# Side-Chain Changes in a Nanobody Against a Clostridial Anti-Sigma Factor Antagonist

The target, an anti-sigma factor antagonist from Clostridia: MTSGFEKSGTVLTVHLPAELDHPASDEIRRESDRIIGHNYIKNMIFDFSETVFMDSSGIGLLMGRYRALGMRGKCVQVVNVNSHIAKLLRLSGVGKYIEICGIKKSAGEQEGVYYGKHK

The starting nanobody, numbered sequentially along its chain: QVQLVESGGGLVQAGGSLRLSCAASGFTSSILSMAWFRRAPGKEREFVAAIILIGGSTFYTDSVKGRFTISRDHAKNTVSLQMNSLRPEDTAVYYCAALDFIYIGSDEELYEYWGQGTRVTVSA

Computed backbone of the complex, before any changes:
């Protein structure tokens, strides 16, 4: 099973496959390029809930999407990573640009507590 | 290099409030995330709350949502945990932790810098 794409407003969520390798990364890059070319996308969320493996092509995918969205702060987020993937993302240096969440999230959970942000 | 010092712990009755503070010293420009963990007597240390220092995104474990608020003082690289409606089960040693990347998560091994802890006791 490959990746799944979900758009909500200007947010594009990518549900990643179990292995984020070269073929998977290339497929996701191409499909996300198509979606971004036809839609106004401000943010991308990469959901790692099923992902147990990632190689350097996955790192390139994440940084490539960060650049494609204009290198704005928080334009790319990574969620539901396991500790192994989180360590890989830290060592790669993408954590300086991309928010990494190693806690399983429901929609709106970061912002949904009584003391969540007011913007 | 980075040292974290917690303060503000103490004894409080159930229903009361406490405010914990964590001050970072040493090099501070590389710190991008800070978090609070706690260890109750006889239990493993658990995640409480985290904050991304740029942008202010926050996250809370379910048991403290609506009662605890993590916040940052930009001037001093200090993070606070406002704890309201305290319960006896909140009794623990509270630890401040910090990271040099933008991370919200409960994986303790990823946190690079740790404070010594401050004790909070909530009496019935």
């Amino acid at each position: 099973m490959t990746s799944g794409f979900e758009k909500s407003g200007t947010v594009l969520t990518v549900h990643l496959p179990a292995e984020l390798d070269h073929p998977a990364s290339d497929e996701i890059r191409r499909e996300s390029d198509r979606i971004i070319g036809h839609n106004y996308i401000k943010n991308m969320i990469f959901d790692f809930s099923e992902t147990v493996f990632m190689d350097s092509s996955g790192i390139g995918l994440l940084m490539g999407r960060y650049r494609a969205l204009g290198m704005r702060g928080k334009c790319v987020q990574v969620v539901n990573v396991n500790s192994h993937i989180a360590k890989l993302l830290r060592l790669s240096g993408v954590g300086k640009y991309i928010e990494i969440c190693g806690i399983k999230k429901s929609a709106g959970e970061q912002e949904g507590v009584y003391y969540g942000k007011h913007k | 290099q980075v040292q974290l010092v917690e303060s503000g712990g103490g004894l409080v009755q159930a229903g009361g409030s406490l405010r914990l503070s964590c001050a970072a010293s040493g090099f501070t420009s590389s710190i991008l995330s800070m978090a609070w963990f706690r260890r109750a007597p006889g239990k493993e240390r658990e995640f409480v709350a985290a904050i991304i220092l740029i942008g202010g995104s926050t996250f809370y474990t379910d048991s403290v949502k609506g009662r605890f608020t993590i916040s940052r003082d930009h001037a001093k690289n200090t993070v606070s945990l406002q704890m309201n409606s305290l319960r006896p089960e909140d009794t623990a040693v509270y630890y401040c932790a910090a990271l040099d990347f933008i991370y919200i998560g409960s994986d303790e091994e990823l946190y690079e810098y740790w404070g010594q802890g401050t004790r909070v006791t909530v009496s019935a």

All structures and outcomes were computed rather than measured, each effect coming from a comparison of predicted interfaces.

## 1. Positions 100, 103 and 109

The first candidate changed the nanobody's Asp100 to Ile, Tyr103 to Arg and Glu109 to Asp, and scored below the starting design. In the CDR3 loop, Asp100 had formed a salt bridge with target Arg90, Tyr103 had rested on target Ile100 and Gly102, and Glu109 had lain against target Lys87. The candidate could not be placed reliably, so its own contacts were unknown, but isoleucine could not have kept the charge pair.

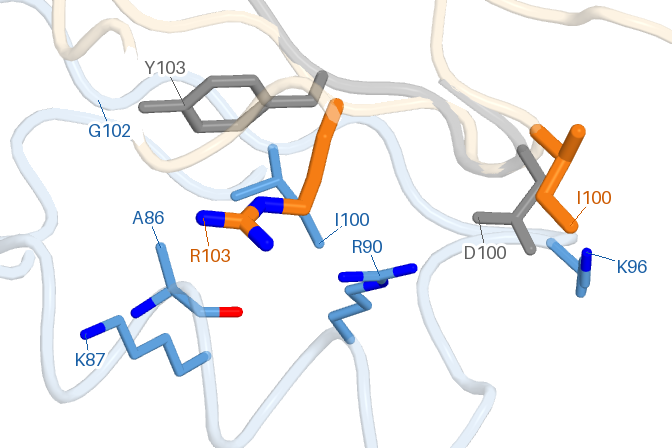
Tyr103 to Arg and Asp100 to Ile are overlaid on the earlier pose, with old side chains gray, new ones orange, and target residues, including Arg90 and Ile100, blue. Dashes in these pictures mark polar contacts in a single prediction; the description keeps to bonds found in a majority of the models.

## 2. Positions 100 and 112

Changing Asp100 to Ile and Glu112 to Lys in the starting design gave a predicted loss. Both CDR3 acids had formed salt bridges with target Arg90. No dependable pose emerged, though offering that arginine a hydrocarbon and a like charge was a plausible cause.

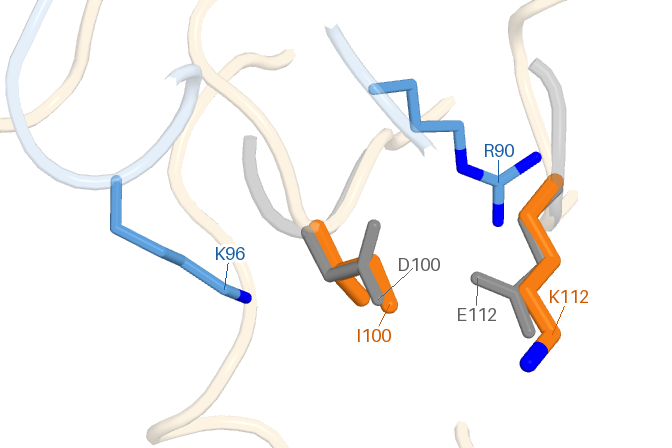
Asp100 to Ile and Glu112 to Lys are overlaid beside target Arg90 and Lys96.

## 3. Positions 107 and 110

Asp107 to Gln with Leu110 to Gln was predicted to impair binding. Within CDR3, Asp107 had only grazed target Asn82 and Ser83, while Leu110 had leaned on target Lys87. Leucine can cover the hydrocarbon stem of a lysine, which glutamine may have done less well, but the new arrangement was uncertain.

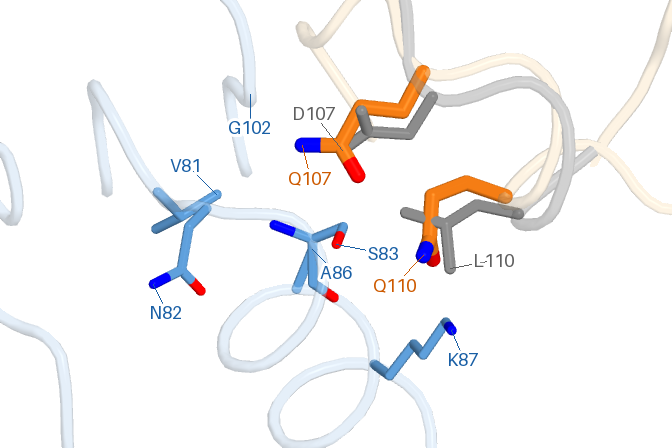
Leu110 to Gln and Asp107 to Gln are superimposed near target Asn82, Ser83 and Lys87.

## 4. Positions 56 and 101

The predicted effect of Gly56 to Asp and Phe101 to Trp was negative. Gly56, in CDR2, had scarcely reached target Lys117, whereas Phe101, in CDR3, had nestled against target Arg90, Gly95 and Ile100. Tryptophan may have been too bulky there, although no reliable model showed a clash.

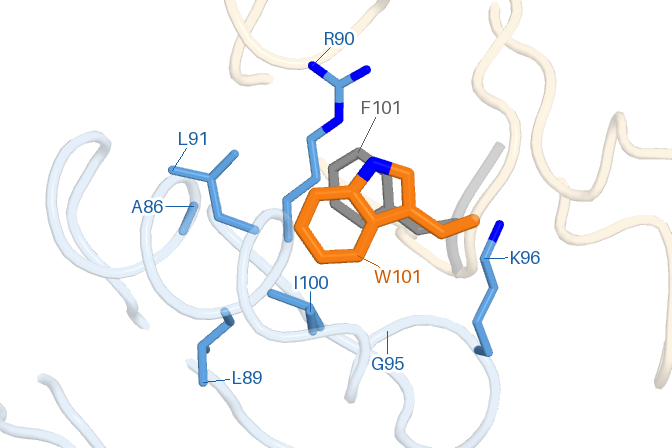
Phe101 to Trp is overlaid among target Arg90, Gly95 and Ile100.

## 5. Positions 100 and 110

A candidate carrying Asp100 to Glu and Leu110 to Gly scored below the running best, still the starting design. Its placement was unresolved. Glutamate kept the charge that had paired with target Arg90 but lengthened its reach, and glycine removed the side chain that had met target Lys87. Either could have been responsible.

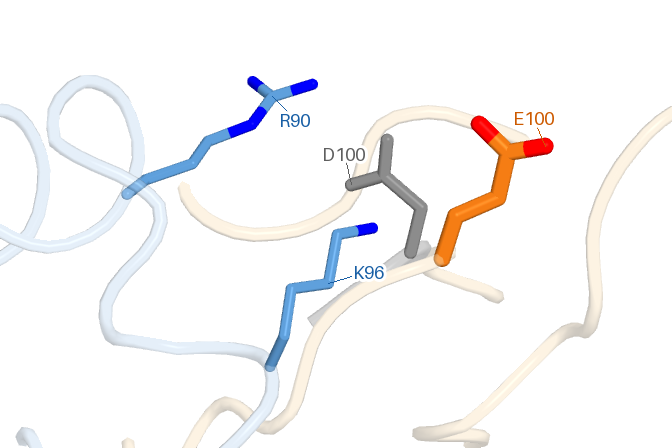
Asp100 to Glu is drawn on the earlier pose with target Arg90 and Lys96.

## 6. Positions 102 and 107

Together, Ile102 to Glu and Asp107 to Met were predicted to diminish binding. Ile102, in CDR3, had made main-chain hydrogen bonds with target Gly95 and Ile100 while touching target Lys96, Tyr97 and Glu99; the nanobody's Asp107 had been peripheral. Repulsion between the new glutamate and target Glu99 was a reasonable inference, though the candidate had no trustworthy pose.

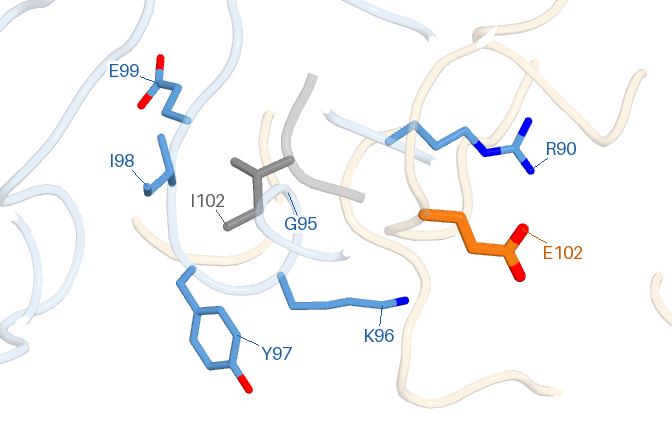
Ile102 to Glu is superimposed beside target Lys96, Tyr97 and Glu99.

## 7. Positions 58 and 103

Thr58 to Ala and Tyr103 to Phe produced a predicted loss. Thr58, in CDR2, had only brushed target Lys117, and Tyr103 had lain against target Ile100 and Gly102. Each change removed a hydroxyl that had made no hydrogen bond to the target. With the new geometry uncertain, the contacts did not explain the result.

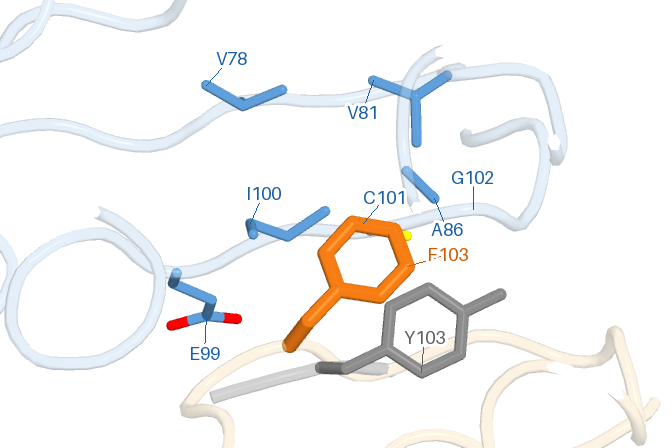
Tyr103 to Phe is overlaid near target Ile100, Cys101 and Gly102.

## 8. Positions 57, 102 and 112

Ser57 to Arg, Ile102 to Arg and Glu112 to Gln produced a large predicted gain, and this candidate became the running best. In CDR2, position 57 exchanged a hydrogen bond to target Lys74 for a salt bridge with target Glu99, while the nanobody's Gly55 picked up a backbone hydrogen bond to that lysine.

Arg102 preserved the main-chain pairing with target Gly95 and Ile100, added a hydrogen bond to the backbone of target Lys96, and lay along target Tyr97, Ile98 and Glu99. Gln112 still touched target Arg90, without the former salt bridge. Long, positive side chains probably suited the exposed backbone and acid of this stretch, but no single change could be credited.

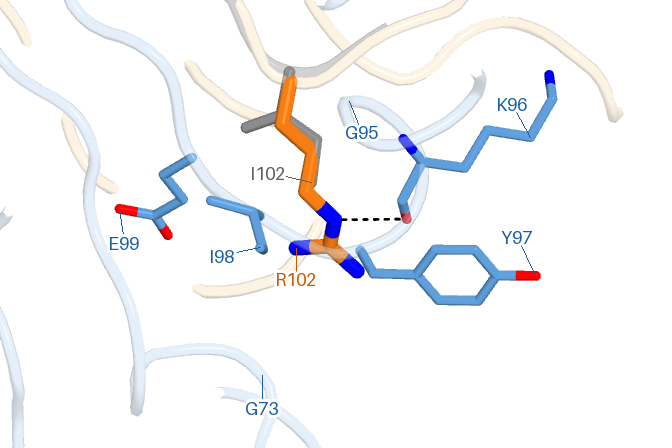
Ile102 to Arg is shown along target Gly95 through Glu99.

## 9. Positions 56, 59 and 103

With Gly56 to Ile, Phe59 to Leu and Tyr103 to Lys, the next candidate scored far below the new running best. Gly56 had made no consistent contact, but Phe59, in CDR2, had met target Val113, and Tyr103 had met target Ile100. The complex could not be modelled with confidence. Losing both aromatic rings, or the backbone freedom of glycine, may have mattered.

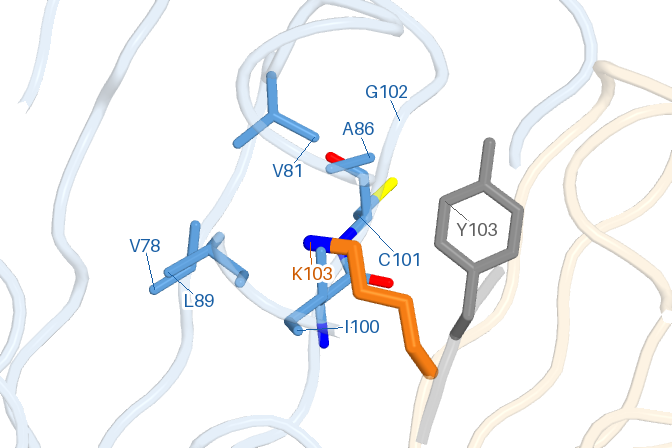
Tyr103 to Lys is set on the earlier pose near target Ile100 and Gly102.

## 10. Positions 59, 102 and 110

Phe59 to Ser, Arg102 to Val and Leu110 to Trp were predicted to impair binding severely. The replaced residues had touched, respectively, the target's Val113, its stretch from Gly95 to Ile100, and its Lys87. No convincing pose remained. Valine probably lacked arginine's reach, although the size changes at the other two positions offered competing explanations.

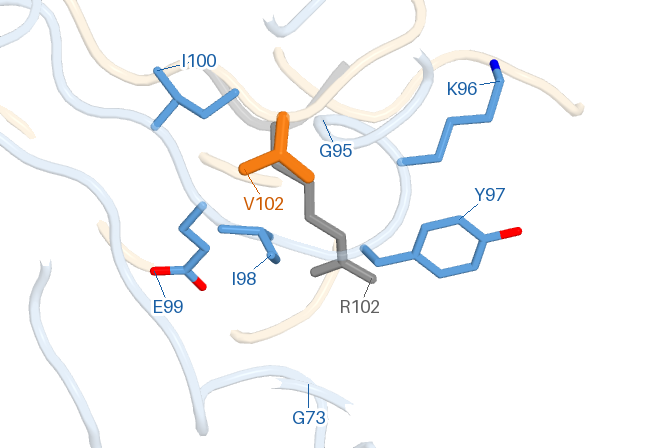
Arg102 to Val is overlaid along target Gly95 through Ile100.

## 11. Positions 101, 110 and 112

For Phe101 to Asp, Leu110 to Glu and Gln112 to Glu, the predicted effect was strongly negative. Asp101 and Glu110 both formed salt bridges with target Arg90, which also met the nanobody's Leu99, while Glu112 made no stable contact. However, position 101 lost target Ile100, Ile104 lost target Cys101, and target Lys87 lost both its packing with position 110 and its salt bridge with the nanobody's Glu109. Extra charge pairs around one arginine apparently could not repay these losses.

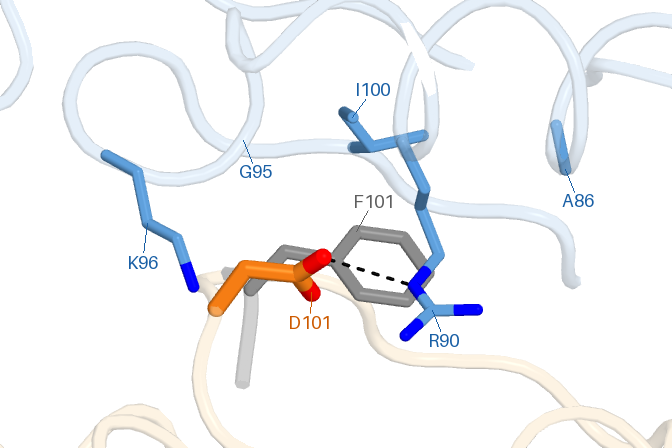
Phe101 to Asp is shown with target Arg90, Gly95 and Ile100.

## 12. Positions 55, 100 and 112

Changing Gly55 to Arg, Asp100 to Gly and Gln112 to Asp brought a large predicted loss. Arg55 rested against target Lys74 in place of the earlier backbone hydrogen bond. The salt bridge with target Arg90 passed from position 100 to Asp112, and Gly100 made a backbone hydrogen bond to target Lys96. The nanobody's Ile104 and Leu110 gained contacts with target Ile103 and Arg90, respectively. These exchanges did not clearly explain the loss; removing one glycine and adding another may have unsettled the loops.

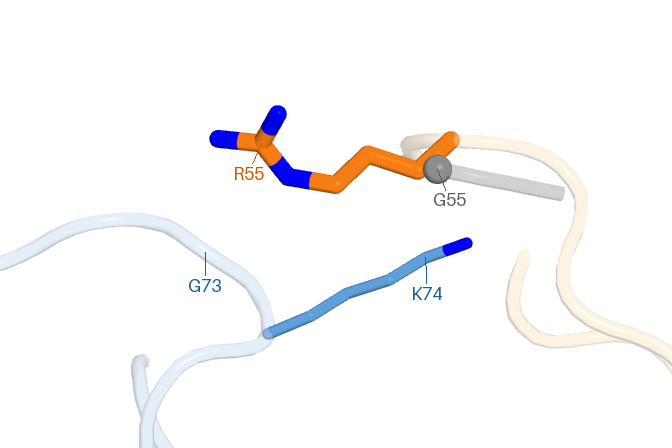
Gly55 to Arg is shown beside target Gly73 and Lys74.

## 13. Positions 102, 105 and 112

The combination of Arg102 to Tyr, Gly105 to Pro and Gln112 to Asp scored far below the running best. Arg102 had bonded to the target's backbone, Gly105 had skimmed target Gly102 and Ile103, and Gln112 had touched target Arg90. The new contacts were undetermined. Tyrosine removed a positive charge near target Glu99, and proline may have distorted CDR3 beside its main-chain pairing.

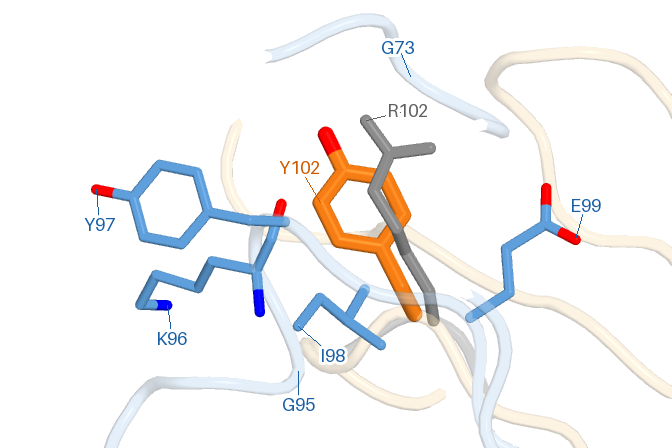
Arg102 to Tyr is superimposed near target Lys96, Tyr97 and Glu99.

## 14. Positions 52 and 100

Ile52 to Thr with Asp100 to Tyr was predicted to diminish binding greatly. Ile52, in CDR2, had pressed against target Glu99, and Asp100 had paired with target Arg90. Although the candidate found no well-defined position, tyrosine could not supply that salt bridge, and the smaller threonine probably offered less packing.

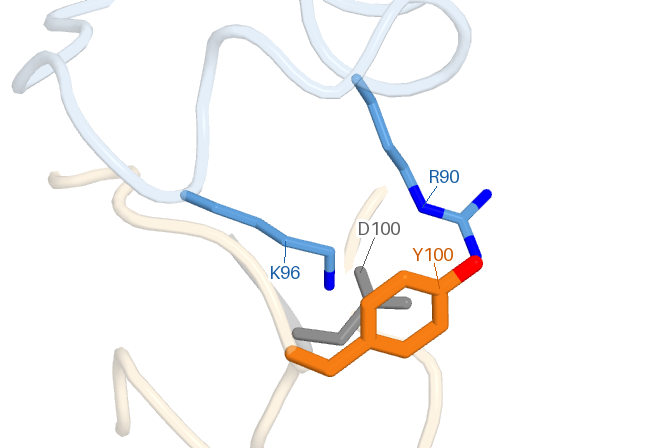
Asp100 to Tyr is overlaid beside target Arg90 and Lys96.

## 15. Positions 57 and 58

Arg57 to Ser with Thr58 to Phe was predicted to improve binding, and both changes were carried into the running best. The restored Ser57 replaced the salt bridge to target Glu99 with hydrogen bonds to target Lys74 and Glu99. Where Thr58 had lacked a steady partner, Phe58 lay against target Tyr114, Gly116 and His118. The nanobody's Arg102 also added packing against target Gly95. The new aromatic contact was a likely contributor, though the two changes were not separated.

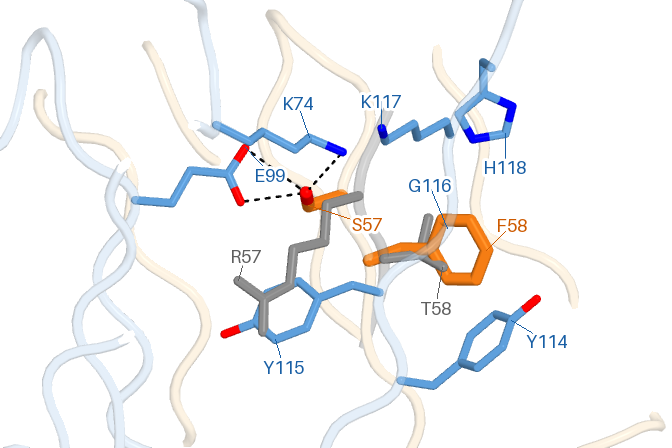
Arg57 to Ser and Thr58 to Phe are shown with target Lys74, Glu99, Tyr114 and His118.

## 16. Positions 32, 57 and 101

Against this running best, Leu32 to Phe, Ser57 to Glu and Phe101 to Tyr had a strongly negative predicted effect. Leu32, in CDR1, had touched target Lys96, Ser57 had linked target Lys74 and Glu99, and Phe101 had met target Arg90, Gly95 and Ile100. The resulting pose was unreliable. Glutamate may have repelled target Glu99, or the other two enlarged side chains may have fitted poorly.

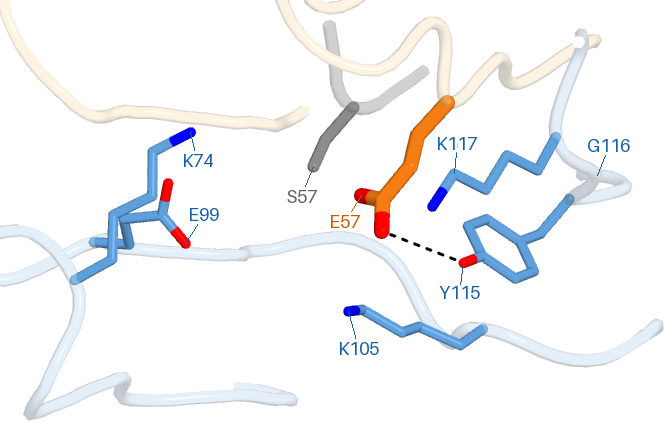
Ser57 to Glu is shown near target Lys74 and Glu99.

## 17. Positions 107 and 110

Asp107 to Gln and Leu110 to Phe led to a large predicted loss. In the running best, Asp107 had hydrogen-bonded to target Ser83, and Leu110 had still leaned on target Lys87. The new contacts could not be assigned, but a longer amide and a rigid ring may have matched this helical surface less well.

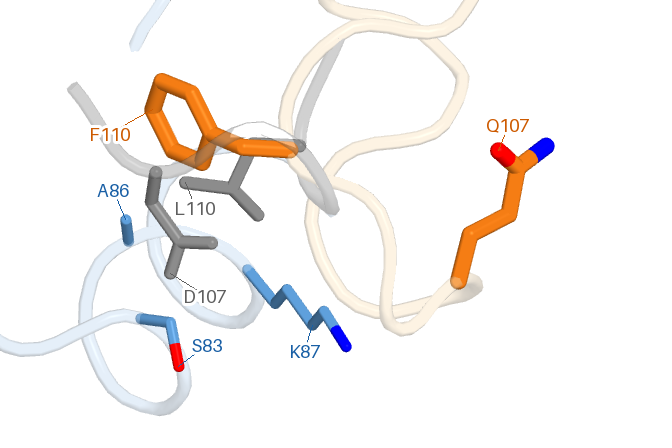
Leu110 to Phe and Asp107 to Gln are overlaid near target Ser83, Ala86 and Lys87.

## 18. Positions 101 and 102

A candidate with Phe101 to Gln and Arg102 to Ile scored far below the running best. It gave up the ring that had met target Arg90, Gly95 and Ile100, along with an arginine that by then formed a salt bridge with target Glu99. No secure pose was found, and either loss could have contributed.

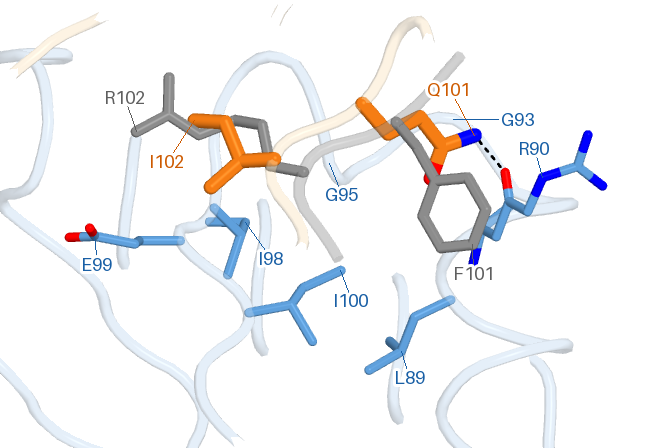
Arg102 to Ile and Phe101 to Gln are shown with target Arg90, Gly95, Glu99 and Ile100.

## What the predictions favored

Candidate 15 was the best overall, scoring far above the start with a confidently predicted interface. Its net changes were Thr58 to Phe, Ile102 to Arg and Glu112 to Gln.

Its sequence: QVQLVESGGGLVQAGGSLRLSCAASGFTSSILSMAWFRRAPGKEREFVAAIILIGGSFFYTDSVKGRFTISRDHAKNTVSLQMNSLRPEDTAVYYCAALDFRYIGSDEELYQYWGQGTRVTVSA

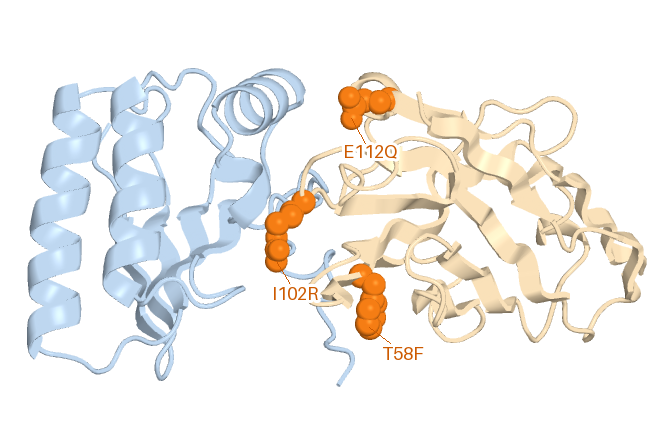
The whole final complex is shown with the target pale blue, the nanobody pale orange, and side chains that differ from the start as orange spheres.

The predictions favored a CDR3 whose main chain, at positions 102 and 104, paired with target Gly95, Ile100 and Gly102. Around that pairing, the preferred nanobody side chains were a short acid at 100 for target Arg90, phenylalanine at 101 for nonpolar packing, arginine at 102 for target Glu99, and tyrosine at 103 against target Ile100. Asp107 and Leu110 completed the loop's contacts at the target's helical Ser83 and Lys87.

In CDR2, the favored pattern was glycine at 55 beside target Lys74, a small hydroxyl side chain at 57 between target Lys74 and Glu99, and aromatic rings at 58 and 59 against the target loop from Val113 to His118. The nanobody's aliphatic Leu32 and Ile52 added packing against target Lys96 and Glu99.

The predictions disfavored candidates that placed acids at 57 or 102 near target Glu99, traded packing for more salt bridges to target Arg90, or replaced the nanobody's Asp100, Phe101, Tyr103, Asp107 or Leu110. Because every candidate combined changes, each of these positional preferences remained an inference.